Scientist: The target is triosephosphate isomerase from Leptospira borgpetersenii serovar Hardjo-bovis, with this sequence: MRKTVIAGNWKMNLSEKEALSLAHSIKEKIPAISKGRISMIFPSTLHLAGVAKILQGTEILVGAQNVYPSGLAAFTGETSPEQLKELGVKVVMIGHSERRQFLGETNSFCNEKIHFLLKNDFIVLYCVGETLMERESGKTFEVISSQIREGLKGIHSHSFSNLILAYEPVWAIGTGKVATPAQAQEVHFFIRKEIAGLFLGAKEIAESISILYGGSVKPDNIQTLLKEKDLDGGLVGGASQKIDTYAGLF

The starting design is an 89-residue minibinder: LKRVTITRKQLAFLIEEMRALLRLMKRDRRRKRAAGGKGQTEEEKREQDEDIAFVEGYLAKLEAAYRNGEDPWDVLDDAQQEDLYRRFH

In silico complex, binder last:
């Protein structure tokens, strides 16, 4: 049975004081209520060392929002997986829509990162999703298919045990709306089907991979979303950045 | 709601996304009205028109903020701020 994952993306939010305070609150509150669900958090890069130290020894996973796919090297400004490993960081998020859209990250570069990370025993949270412009053009499934096929090209079958996907849905209209559970389920099923078609024997692997919903997830909607067959958790932004709303997701 | 700050690149992208959304919504409305409104109550037609108007108003304010170099948070109403927060928090 697939694990339920609640992943919190802190993006470039929170002061250092706020991030460390939130990490302490997570340490005290989440283990008692997680009930076998996995808690992941992704602090800003400058907060990683402090947050990882606070959460050391807990079952809560701390992840980086990005990495460069190399060991230690002369690459000014970047972070190596080796440096992350020293901090006890075990997860890296790859392919987030903000990085694709605003920082120019391609499927090929995502593939490079995913290969390097999985080879070095990291868990990878791989984000996929189309833009509204792509959906308007009728290209939703073409875009997602290329993100999966190109992003996961050449990954050895045994490495998929460390892979988690997230679908970032395009939108809700106006105030407070998320994609309906049925709309989310349709795309999550497509993603699983694409994984099942990656190579001969991929069907069992596809059934074991958790695929997270990356829309607007809140305490009042997450249990309904998780009733869908192919939604295995949430990739959560703002609701993960306050202890009460994050705890409410469990 | 906690204030959300976005970059000019993010604002430009949001504007293009809202234009695409508006085109999708208007295309859906035309399709349903051409089918004689079959399966739509008057309330559903009203809600559809209201949703389109909301996006039109939102888009207009985003475009003006971009032209004027303003932070969109400072010119959006509460409902529009909530959408911005949801997309970028």
């Amino acid at each position: 049975m697939r694990k339920t994952v609640i992943a919190g993306n802190w993006k470039m939010n929170l002061s250092e004081k706020e991030a460390l305070s939130l990490a302490h609150s997570i340490k005290e509150k989440i283990p008692a209520i997680s009930k076998g669900r996995i808690s992941m958090i992704f602090p800003s890069t400058l907060h990683l060392a402090g947050v990882a130290k606070i959460l050391q020894g807990t079952e809560i996973l701390v992840g980086a929002q990005n990495v460069y796919p190399s060991g230690l090297a002369a690459f000014t400004g970047e972070t190596s997986p080796e440096q992350l490993k020293e901090l006890g960081v075990k997860v890296v998020m790859i392919g987030h829509s903000e990085r694709r859209q605003f920082l120019g990250e391609t499927n090929s570069f995502c593939n490079e990162k995913i290969h390097f990370l999985l080879k070095n025993d990291f868990i990878v949270l791989y984000c996929v999703g189309e833009t509204l412009m792509e959906r308007e053009s009728g290209k939703t499934f073409e875009v997602i298919s290329s993100q999966i096929r190109e992003g996961l090209k050449g990954i050895h079958s045994h490495s998929f045990s460390n892979l988690i996907l997230a679908y970032e849905p395009v939108w809700a209209i106006g105030t407070g709306k998320v994609a309906t559970p049925a709309q989310a389920q349709e795309v999550h099923f497509f993603i699983r089907k694409e994984i099942a078609g990656l190579f001969l024997g991929a069907k069992e692997i596809a059934e074991s991979i958790s695929i997270l919903y990356g829309g607007s997830v809140k305490p009042d909607n997450i249990q309904t979303l998780l009733k869908e067959k192919d939604l295995d958790g949430g990739l959560v932004g703002g609701a993960s950045q306050k202890i009460d709303t994050y705890a409410g997701l469990f | 709601l906690k204030r959300v700050t976005i970059t000019r690149k993010q604002l430009a992208f949001l504007i293009e996304e809202m234009r695409a959304l508006l085109r999708l919504m208007k295309r859906d409305r035309r399709r349903k009205r051409a089918a004689g409104g079959k399966g739509q109550t008057e309330e559903e037609k009203r809600e559809q028109d209201e949703d389109i108007a909301f996006v039109e108003g939102y888009l207009a304010k985003l475009e003006a903020a971009y032209r004027n170099g303003e932070d969109p948070w400072d010119v959006l109403d509460d409902a529009q701020q909530e959408d911005l927060y949801r997309r970028f928090h």

How does it sit on the target?

Colleague: The predictions give it no reliable placement. Every structure and binding outcome here comes from a computed model of the interface, and none is measured.

Scientist: What happens with Phe13 to Thr, in the binder's first helix?

Colleague: The modelled interaction gets weaker. A large aromatic ring gives way to a small polar side chain, but neither design settles on the target, so I can't trace the loss to a contact.

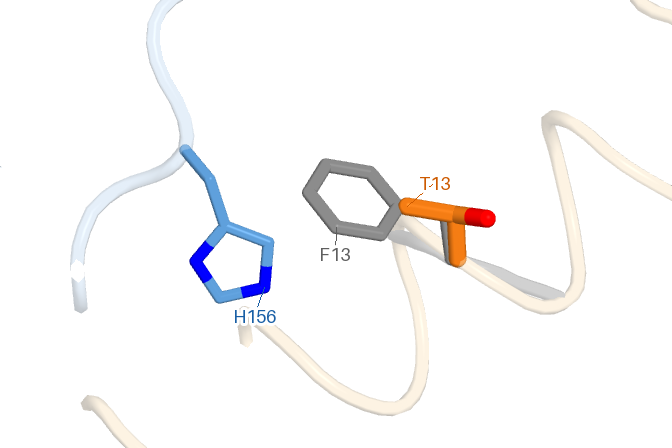
Phe13 to Thr near target His156, with the old binder laid onto the new pose, the old side chain gray, the new one orange and the target blue. Here and below, any dashes link polar atoms that lie close in one sampled model; the discussion ignores those that don't recur across predictions.

Scientist: And Phe54 to Leu, in the second helix?

Colleague: The predicted interaction is about the same. Leucine keeps the position hydrophobic with less bulk, and the binder's placement remains uncertain. Phe54 stays.

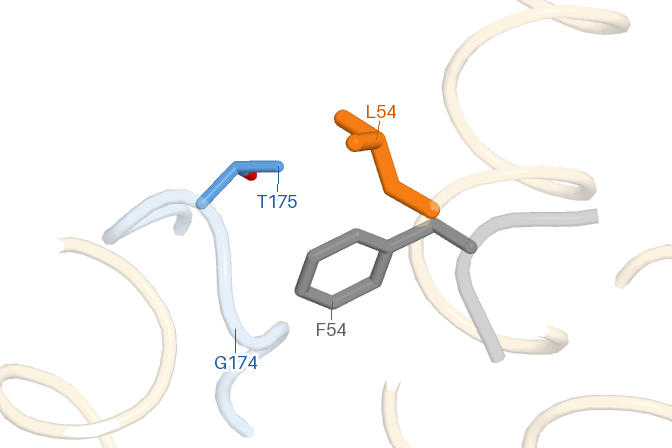
Phe54 to Leu, with target Gly174 and Thr175.

Scientist: Back in the first helix, what about Glu17 to His?

Colleague: That is computed to be unfavorable against the start. It trades a negative charge for a mostly neutral ring, though there is no dependable pose to show why that matters.

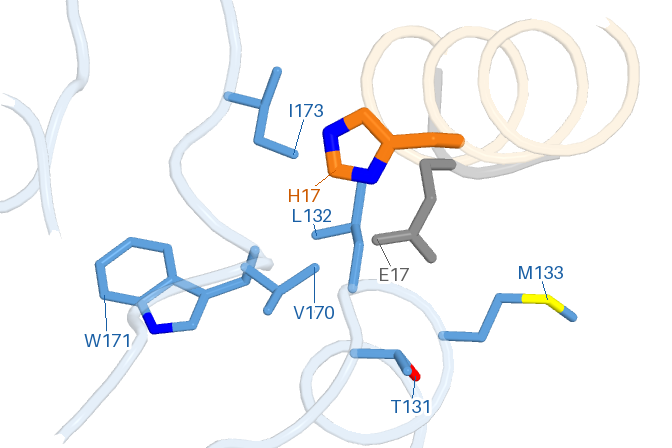
Glu17 to His, with target Thr131, Leu132, Met133, Val170, Trp171 and Ile173.

Scientist: How does Glu17 to Ala compare?

Colleague: It also makes the modelled interaction weaker than at the start, and the pose stays unresolved. Alanine suits helices well, so the cost may lie in losing the acidic side chain.

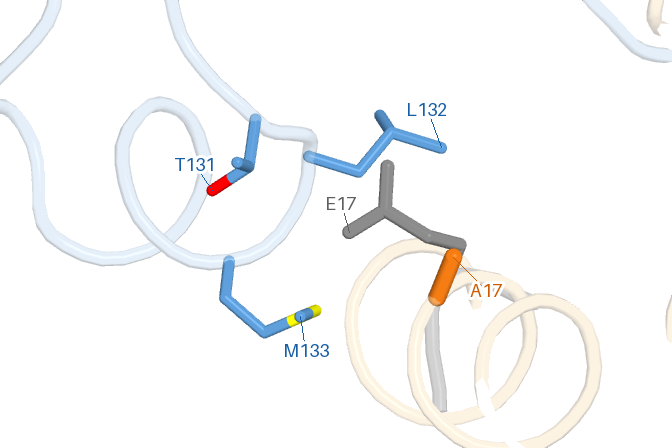
Glu17 to Ala, with target Thr131, Leu132 and Met133.

Scientist: Further along that helix, what does Leu24 to Ile do?

Colleague: The modelled interaction weakens. Isoleucine is the same size but branches closer to the backbone, which helices tolerate less well. With neither design reliably placed, that is only a possible reason.

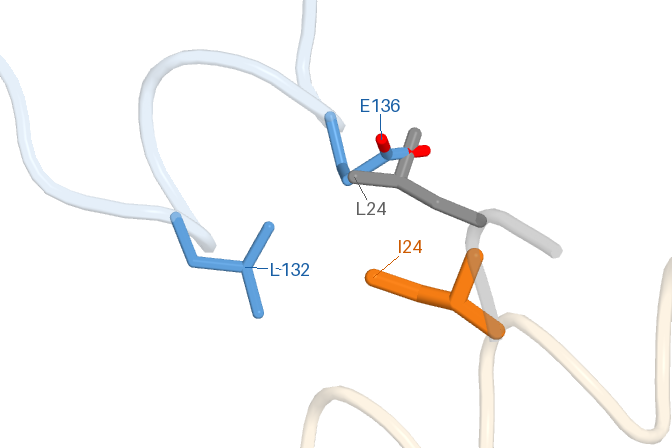
Leu24 to Ile, with target Leu132 and Glu136.

Scientist: What about reversing a charge in the same helix, Arg27 to Glu?

Colleague: The reversal is computed to be unfavorable, and there are no trustworthy contacts to explain it. The start remains the best design so far.

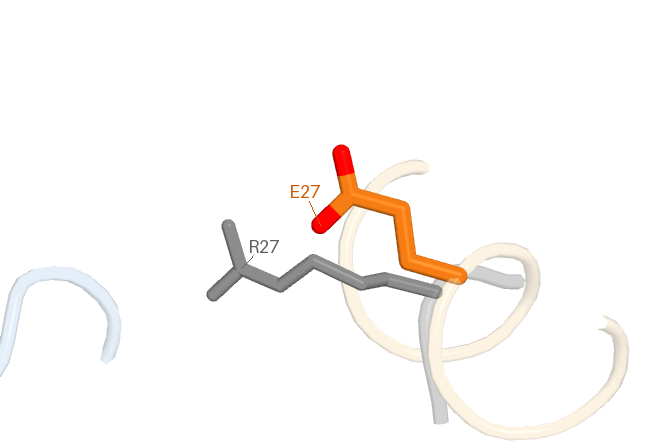
Arg27 to Glu, with the old binder laid onto the new pose and no target residue near enough to draw.

Scientist: And Arg86 to Asp, a reversal in the third helix?

Colleague: The modelled interaction gets stronger, and the binder now takes a well-defined position. Asp86 rests against target Gly174, hydrogen bonds to Ser216 and forms a salt bridge with Lys218. A carboxylate plausibly suits a spot where that lysine would repel arginine. Asp86 is carried forward.

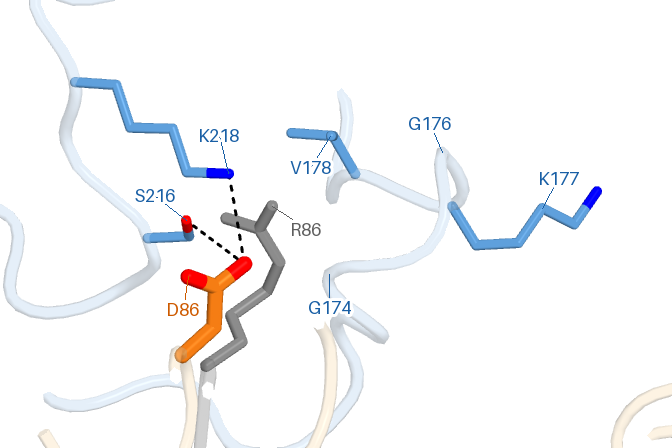
Arg86 to Asp, with target residues including Gly174, Ser216 and Lys218.

Scientist: On that background, how does Glu17 to Leu fare?

Colleague: It is computed to be strongly unfavorable. In the best design so far, Glu17 lies against target Thr131 and Leu132 and hydrogen bonds to the backbone of Leu132 and Met133. Those two begin a target helix, where exposed backbone amides typically welcome a carboxylate. Leucine cannot accept such bonds, which may be why the binder loses its defined placement.

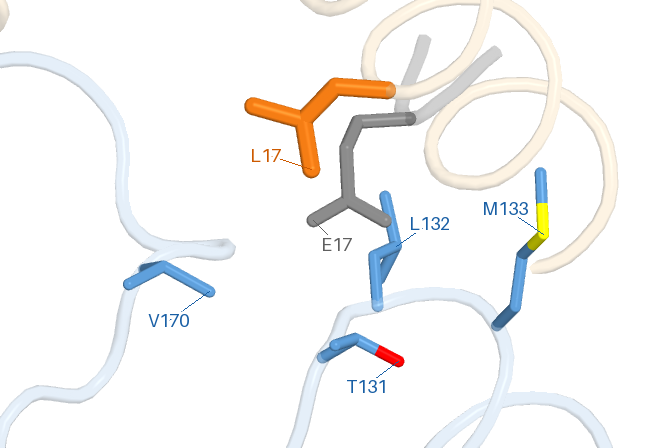
Glu17 to Leu, with target Thr131, Leu132, Met133 and Val170.

Scientist: What comes of Asp83 to Phe, in the third helix?

Colleague: The modelled interaction strengthens. Asp83 touches target Ile173 and hydrogen bonds to the Gly174 backbone, whereas phenylalanine lies against Gly174 and Thr175. Elsewhere, binder Glu17 loses its Thr131 contact and its backbone hydrogen bonds. Covering the target loop with a broad ring may outweigh those losses, though the contacts alone don't establish that. Phe83 joins Asp86 in the best design so far.

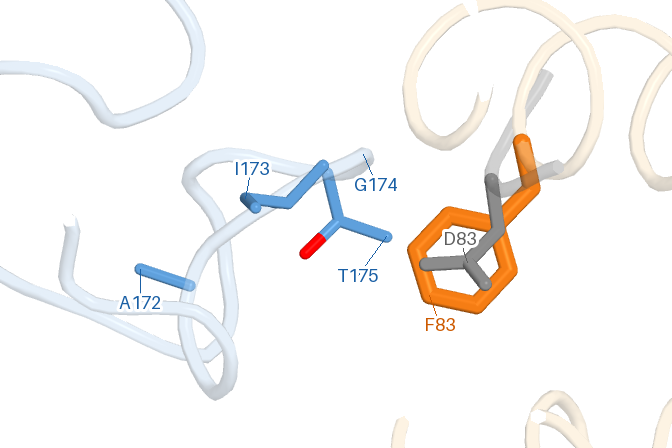
Asp83 to Phe, with target Ala172, Ile173, Gly174 and Thr175.

Scientist: With both in place, what about Phe13 to Arg?

Colleague: The computed interaction is essentially unchanged. Either side chain contacts target Gln101, Phe102 and Met133. Arginine's long stem and flat tip can probably cover the same surface as the ring, which the shorter threonine might not reach. Phe13 is retained.

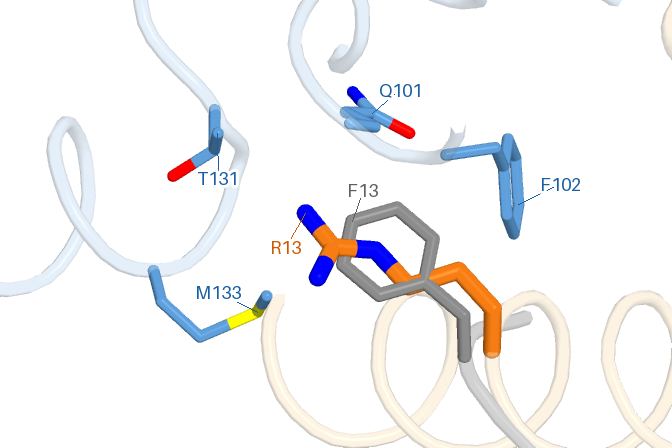
Phe13 to Arg, with target Gln101, Phe102, Thr131 and Met133.

Scientist: And Leu24 to Asn?

Colleague: The modelled interaction gets much weaker. Leu24 nestles against target Glu136, while the asparagine design has no settled pose. A shorter, polar side chain probably supplies less packing surface, and asparagine is also a poorer helix former.

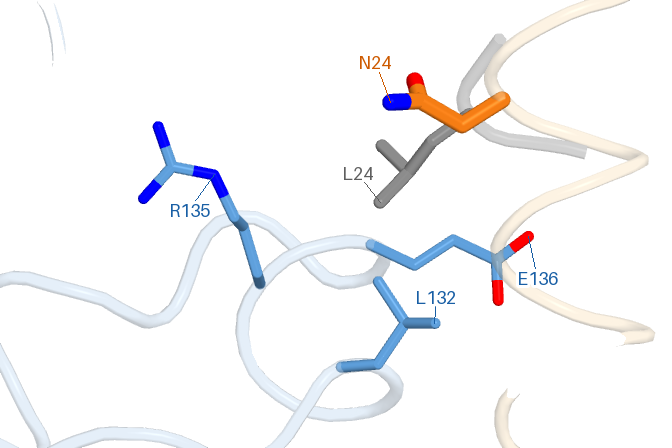
Leu24 to Asn, with target Leu132, Arg135 and Glu136.

Scientist: What does exchanging rings do, with Phe83 to His?

Colleague: That substitution is computed to be unfavorable. Histidine still touches target Gly174 and adds a hydrogen bond to its backbone, but gives up Thr175. Both aspartate and histidine make that bond and both trail phenylalanine, suggesting that nonpolar coverage is worth more here. Phe83 stays.

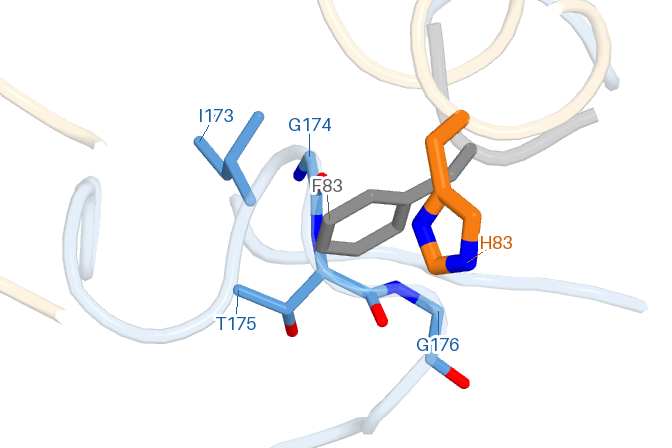
Phe83 to His, with target Ile173, Gly174, Thr175 and Gly176.

Scientist: How about Phe88 to Gln, at the end of the third helix?

Colleague: The modelled interaction holds about level. Both residues only graze target Lys11 and Asn13, which may explain the tolerance. Binder Lys9 loses its contact with target Phe102 at no evident net cost. The substitution is not carried forward.

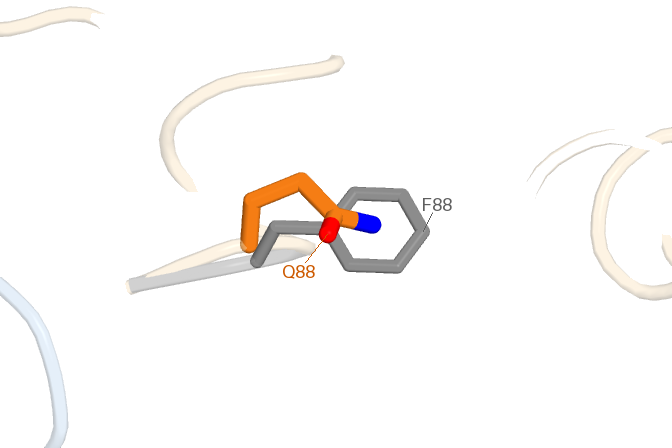
Phe88 to Gln, with no target residue close enough to be shown.

Scientist: Leu24 sits beside a target glutamate. What happens with Leu24 to Lys?

Colleague: The result is computed to be strongly unfavorable. Lysine still lies against target Glu136, and binder Arg27 even gains a salt bridge to that residue, so the contacts don't explain the drop. A nearby opposite charge evidently does not guarantee that a charged residue can replace a hydrophobic one.

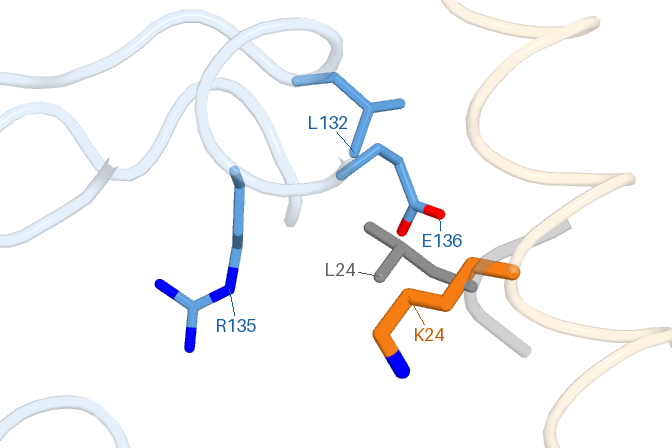
Leu24 to Lys, with target Leu132, Arg135 and Glu136.

Scientist: And Leu24 to Phe?

Colleague: The modelled interaction becomes far weaker. Where leucine fits against target Glu136, the larger ring leaves the binder without a reliable placement. Taken with isoleucine, asparagine and lysine, this suggests that the position needs leucine's shape as well as its hydrophobicity. Leu24 stays.

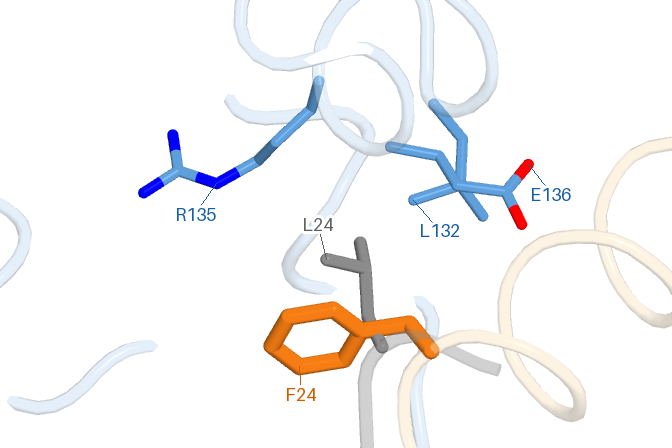
Leu24 to Phe, with target Leu132, Arg135 and Glu136.

Scientist: In the third helix, what does Arg87 to Trp do?

Colleague: It makes the modelled interaction much stronger. Arginine leans on target Ile173, while tryptophan only brushes Lys11 and Val170, so its own contacts hardly account for the gain. However, binder Glu17 regains its contact with target Thr131 and its hydrogen bonds to the Leu132 and Met133 backbone. The benefit may be indirect, through how the whole binder seats. Trp87 is kept alongside Phe83 and Asp86.

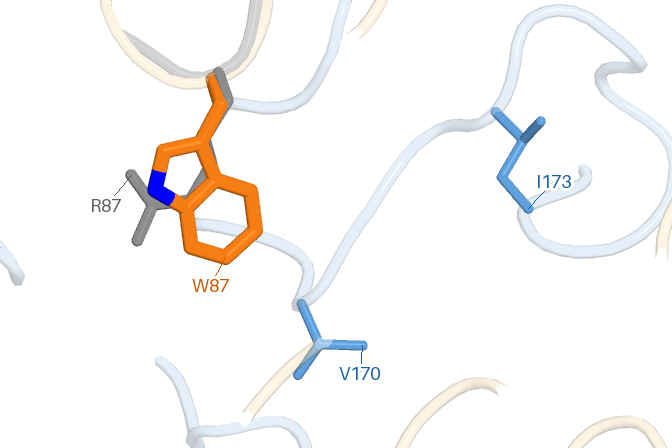
Arg87 to Trp, with target Val170 and Ile173.

Scientist: On that design, what about Glu17 to Trp?

Colleague: It is computed to be highly unfavorable. Glutamate fits against target Thr131, Leu132 and Met133 and bonds to the backbone there, but with tryptophan the pose becomes uncertain. The bulky ring cannot accept those hydrogen bonds and may also crowd the site.

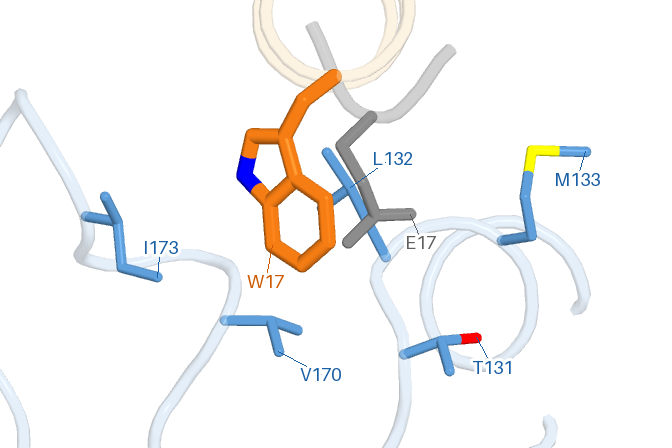
Glu17 to Trp, with target Thr131, Leu132, Met133, Val170 and Ile173.

Scientist: And Glu17 to Met?

Colleague: The modelled interaction weakens sharply. Methionine still reaches target Leu132 and Met133, but the backbone hydrogen bonds and Thr131 contact disappear. Binder Phe13 also loses target Met133, and binder Ala20 loses target Glu136. Since methionine is roughly glutamate's length, the missing carboxylate is the likely cause. Glu17 stays.

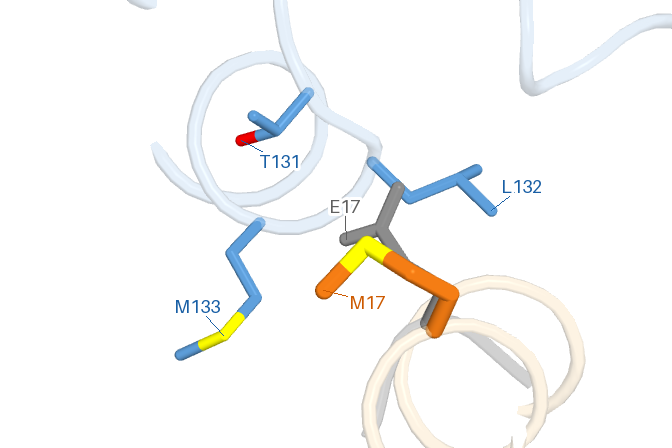
Glu17 to Met, with target Thr131, Leu132 and Met133.

Scientist: Which design ranks best overall?

Colleague: The one combining Asp83 to Phe, Arg86 to Asp and Arg87 to Trp, whose predicted interaction is far stronger than the start's. Its sequence is: LKRVTITRKQLAFLIEEMRALLRLMKRDRRRKRAAGGKGQTEEEKREQDEDIAFVEGYLAKLEAAYRNGEDPWDVLDDAQQEFLYDWFH

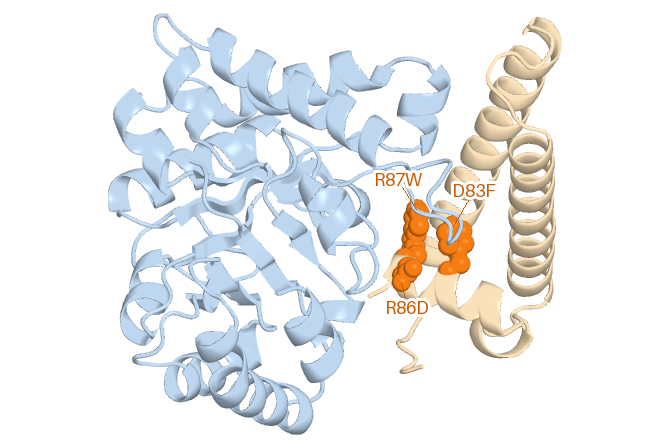
The whole final complex, with the target pale blue, the binder pale orange and the side chains that differ from the start as orange spheres.

Scientist: So what does this target want from a binder?

Colleague: The predictions favor two acidic anchors. Binder Glu17 meets the backbone of target Leu132 and Met133, and binder Asp86 pairs with target Ser216 and Lys218.

Around those, they favor well-fitted packing. Binder position 24 prefers leucine, against target Arg135 and Glu136. Position 13 takes a large side chain, phenylalanine or arginine, across target Gln101, Phe102 and Met133. Position 83 prefers phenylalanine on the target loop, where it touches Ile173 in the best design. Tryptophan is favored over arginine at 87 despite little direct contact, and 88 accepts phenylalanine or glutamine. The model also shows salt bridges from binder Lys2 to target Glu18 and from binder Arg23 to target Glu136, though no substitution tests them.

The predictions argue against replacing the binder's Glu17, changing the shape or polarity of Leu24, or using aspartate or histidine at 83. Threonine at 13 and glutamate at 27 are also disfavored, although that evidence comes from designs with no reliable placement.